Client: The target is a PUM-HD domain-containing protein from rice (Oryza), possibly a single domain of it, and the site is a mostly helical surface. The binder is a nanobody.

Target sequence: MMVMRLKGLMVMMSCQKYGSNVIEKCLTFGSIHDRLVIAADITGAGEDQILMMMMDEHGNYMIQKMLETIADEWVVDLIVTVVNRNFFRLIHNIHGRHVLARLQIMLAARERRRLLALLTPPLDYMG

Starting nanobody: DVQLVESGGGLVQPGGSLRLSCAASESSFSAYSWAWYRQGPGEQRELVAVISTRGSPTYADSVKGRFTISRDNAKNMVYLLMSNLRPEDTAVYYCNRVGNDPWGQGTQVTVSS

How do the two meet?

Consultant: Every structure and binding outcome here is a computed prediction, not a measurement. Numbering runs sequentially along each chain, with no antibody scheme. The binder's CDR1 and CDR2 loops meet target E73, W74 and D77, with binder Y32 reaching target T81 and R85. CDR3 touches target E47, W74 and L78, and the framework rests against target H33, L36 and A40.

Client: The first round is S52Y, in CDR2. How does it fare?

Consultant: It is strongly disfavored by the calculation. Binder S52 hydrogen-bonds to target E73 and sits against both E73 and W74. The tyrosine variant has no reliable binding arrangement, so I can only infer that the ring is too bulky there.

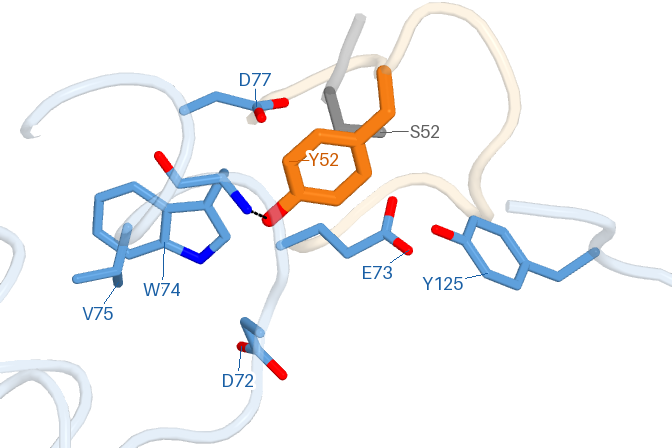
S52Y, with the old side chain in gray, the new one in orange, and target residues including E73, W74 and D77 in blue. The close-ups each come from a single predicted structure, whose polar contacts are dashed; only those that persist from model to model count as bonds in the text.

Client: What about T53D, next door?

Consultant: The calculation disfavors it heavily too. Binder T53 lies against target D77 and hydrogen-bonds to it through both backbone and side chain. The variant cannot be placed with confidence, plausibly because two neighboring carboxylates would repel.

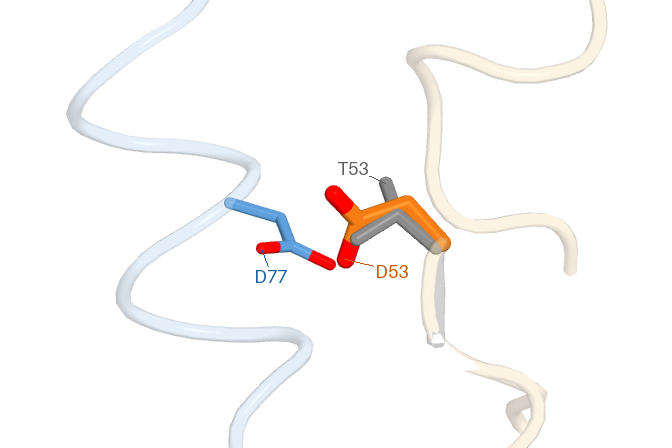
T53D laid onto the earlier design's pose, beside target D77.

Client: And T53S at the same position?

Consultant: This mutation is favored and enters the working design. Serine keeps both hydrogen bonds to target D77 while giving up threonine's packing. That suggests the hydroxyl is the useful part and the methyl group is dispensable.

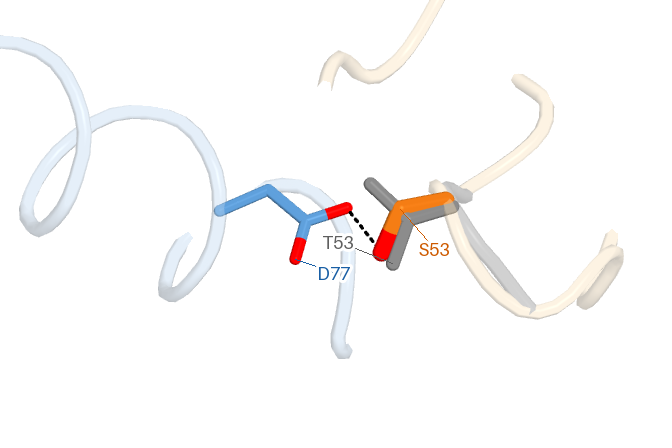
T53S beside target D77.

Client: What does V98I do in CDR3?

Consultant: It is disfavored by a wide margin. Binder V98 nestles against the hydrophobic target residues W74 and L78, whereas isoleucine yields no trustworthy complex. The chemistry is nearly the same, so the likely trouble is a space too snug for one more carbon.

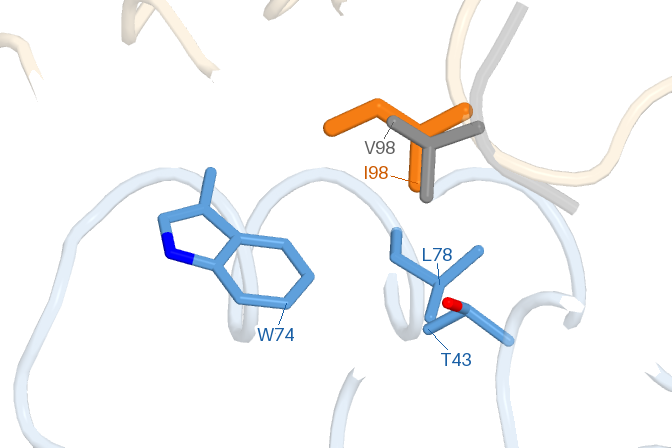
V98I with target T43, W74 and L78.

Client: How about its CDR3 neighbor, R97G?

Consultant: The calculation strongly disfavors it. In the working design, binder R97 forms a salt bridge with target E47, although it also lies near the positive target R85. Glycine leaves the docking uncertain. Losing the bridge, and perhaps loosening the loop, seems to outweigh any relief from repulsion.

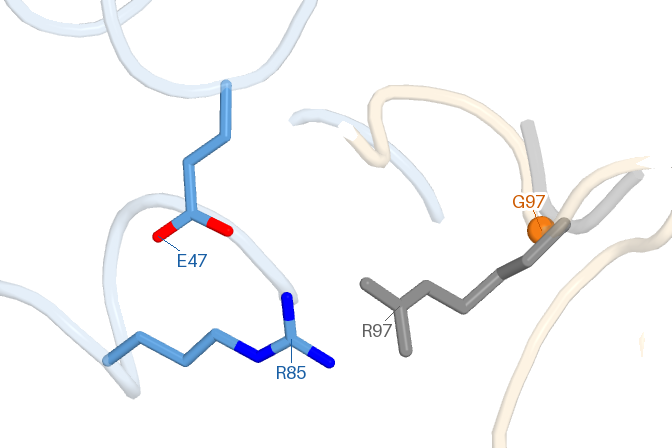
R97G with target E47 and R85.

Client: What happens with S33G, in CDR1?

Consultant: That one is sharply disfavored. Binder S33 touches target W74 and hydrogen-bonds to target D77. Glycine has no side chain for either job, which may be why no dependable fit emerges.

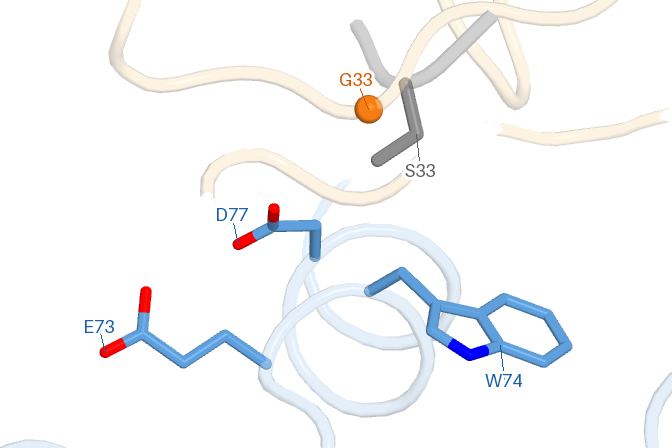
S33G with target E73, W74 and D77.

Client: And V50P, in CDR2?

Consultant: The calculation favors it, so the working design becomes V50P/T53S. Valine and proline both pack against target W74, and both are compact, nonpolar partners for an aromatic ring. The contacts do not explain proline's advantage.

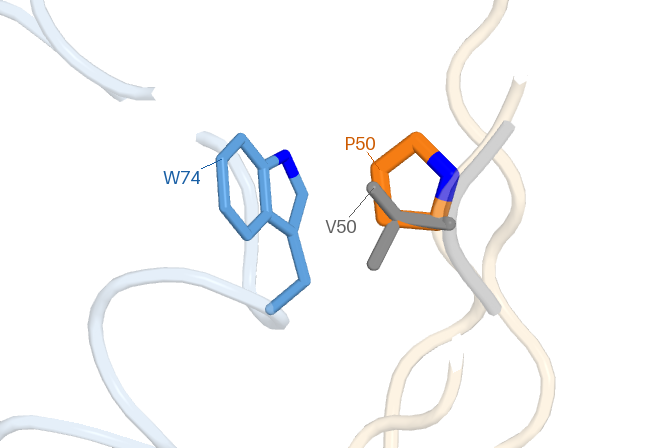
V50P beside target W74.

Client: Back in CDR1, how does S33I compare?

Consultant: It is heavily disfavored. Binder S33 now lies against target W74 and D77, hydrogen-bonding to the backbone of W74 as well as to D77. Isoleucine gives no convincing placement, probably because it puts branched hydrocarbon where a hydroxyl has polar partners.

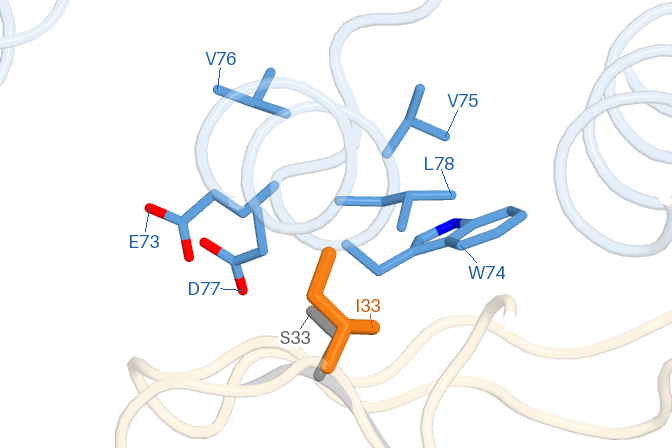
S33I laid onto the earlier design's pose, among target residues including W74 and D77.

Client: What comes of R54N, in CDR2?

Consultant: The calculation is essentially indifferent, and the working design keeps arginine. Binder R54 leans on target E73 and R114, with a like charge close by in the latter. Asparagine instead hydrogen-bonds to E73. Less packing in return for a polar bond and less repulsion appears to be an even trade.

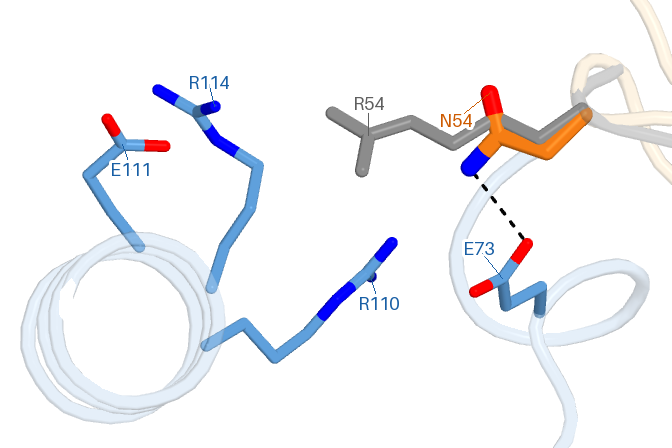
R54N with target E73, R110, E111 and R114.

Client: And P50W?

Consultant: Tryptophan is strongly disfavored. Binder P50 rests on target W74, but with the large ring the complex is no longer confidently predicted. Since valine and proline both fit, crowding is a reasonable inference.

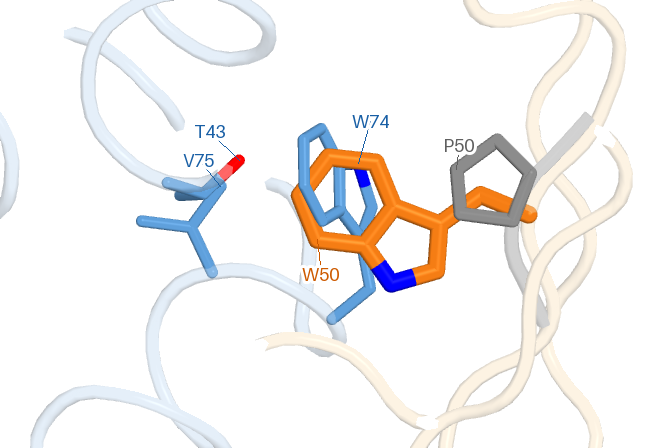
P50W laid onto the earlier design's pose, with target T43, W74 and V75.

Client: How does the round with R97Y go?

Consultant: The mutation is disfavored by the calculation. Arginine's salt bridge to target E47 disappears, and tyrosine only grazes target R85. A neutral ring avoids the repulsion but apparently offers little to replace the charge pair.

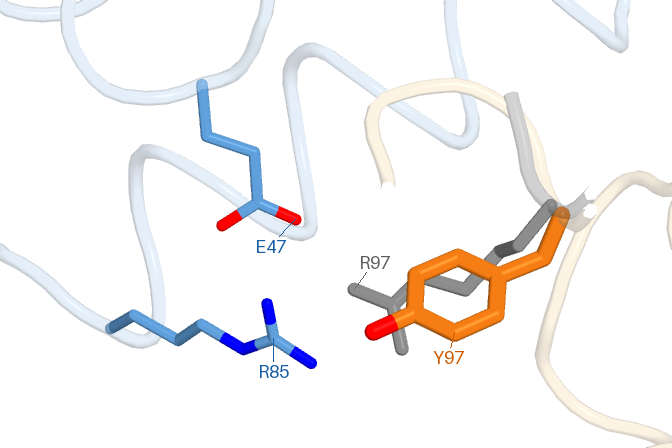
R97Y with target E47 and R85.

Client: What about S52N?

Consultant: The calculation disfavors it by a large margin. Serine's hydrogen bond to target E73 and its fit against E73 and W74 give way to an unreliable pose. Asparagine and tyrosine can both hydrogen-bond, so serine's small size and short reach probably matter.

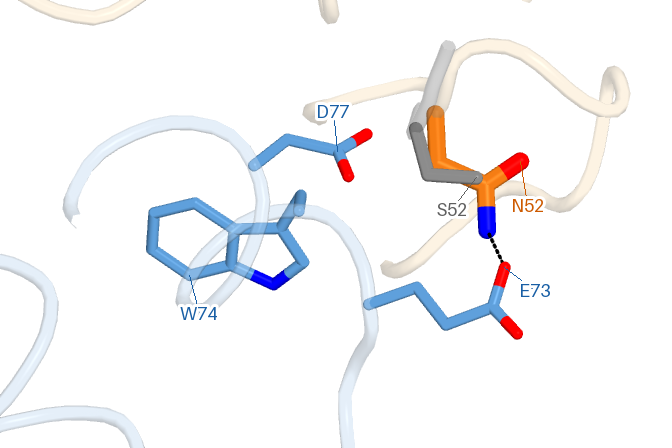
S52N with target E73, W74 and D77.

Client: And S33E?

Consultant: Glutamate is strongly disfavored as well, with no settled binding arrangement. Where serine hydrogen-bonds to target W74 and D77, it would bring a longer, negative side chain to an acidic patch. Together with glycine and isoleucine, this points to a need for both small size and a hydroxyl.

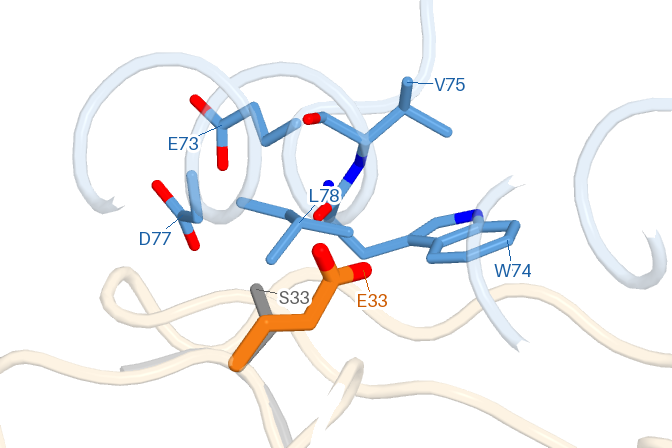
S33E laid onto the earlier design's pose, near target E73, W74 and D77.

Client: What does D101V do in CDR3?

Consultant: It is favored by the calculation, making the working design V50P/T53S/D101V. Aspartate and valine each just brush target A45 and G46, so the contacts offer no clear reason. Removing a negative charge in the neighborhood of target E47 might help, but that is conjecture.

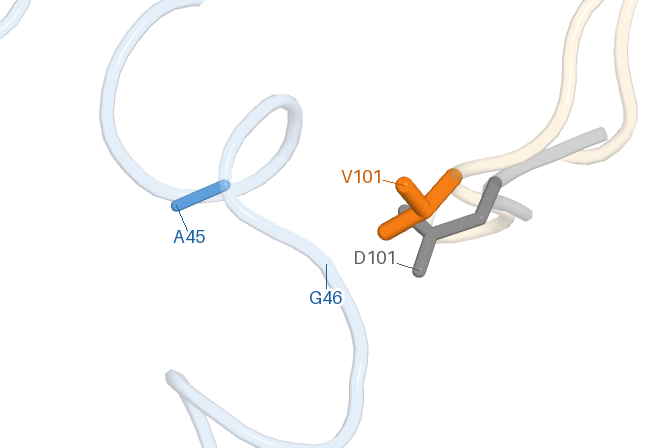
D101V with target A45 and G46.

Client: How about G99N, in the same loop?

Consultant: The calculation heavily disfavors it. Binder G99 makes a backbone-to-backbone hydrogen bond with target E47, which asparagine exchanges for packing on target G46 and L78. The salt bridge from binder R97 to E47 also goes. Binder S56 and T58 gain contacts with target E73 and D72, respectively, but these seem poor compensation for losing both links to E47.

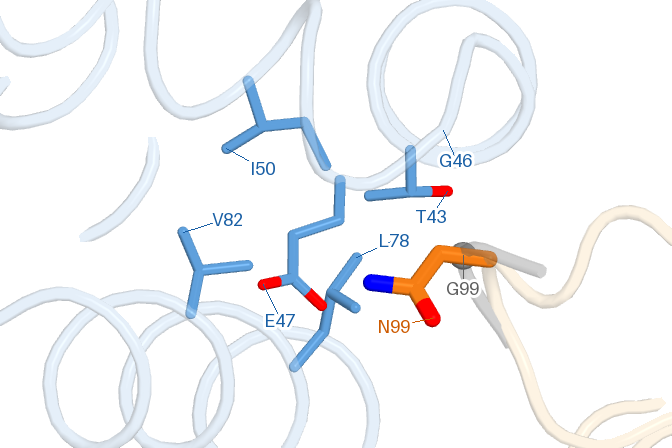
G99N among target residues including G46, E47 and L78.

Client: And R97H?

Consultant: Histidine is disfavored, so arginine stays. The salt bridge to target E47 dwindles to a faint contact, although binder V98 gains packing on target T43. Being shorter and mostly neutral, histidine presumably lacks the reach and charge that E47 calls for.

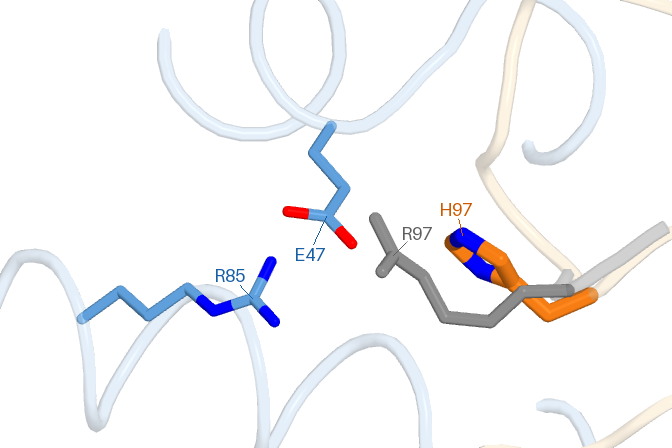
R97H with target E47 and R85.

Client: Which design comes out best overall?

Consultant: V50P/T53S/D101V, which the calculation strongly favors over the start and whose interface is confidently predicted.

Final sequence: DVQLVESGGGLVQPGGSLRLSCAASESSFSAYSWAWYRQGPGEQRELVAPISSRGSPTYADSVKGRFTISRDNAKNMVYLLMSNLRPEDTAVYYCNRVGNVPWGQGTQVTVSS

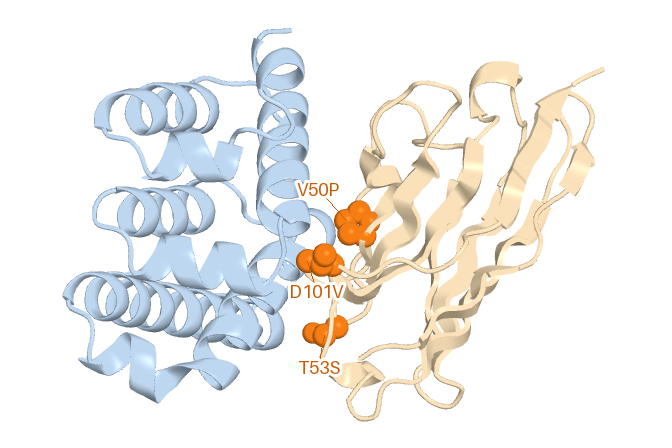
The whole final complex, with the target in pale blue, the binder in pale orange and the side chains that differ from the start as orange spheres.

Client: So what does this target want from a binder?

Consultant: The predictions favor a close fit around target W74, with hydrogen bonds to the acidic residues beside it. Serines at binder positions 33, 52 and 53 supply those bonds to target E73 and D77. Nonpolar binder L47, P50 and V98 pack against W74 itself. Binder Y32 contacts target T81 and R85, though neither it nor L47 is tested by mutation.

Target E47 looks like a second anchor, best served by arginine at binder position 97 and glycine at 99. Valine is favored over aspartate at binder position 101, while position 54 accepts arginine or asparagine about equally.

On the binder side, the predictions argue against added bulk at 33, 50, 52, 98 or 99, acidic side chains at 33 or 53, removal of the serine side chain at 33, and mutations that cost R97 its salt bridge.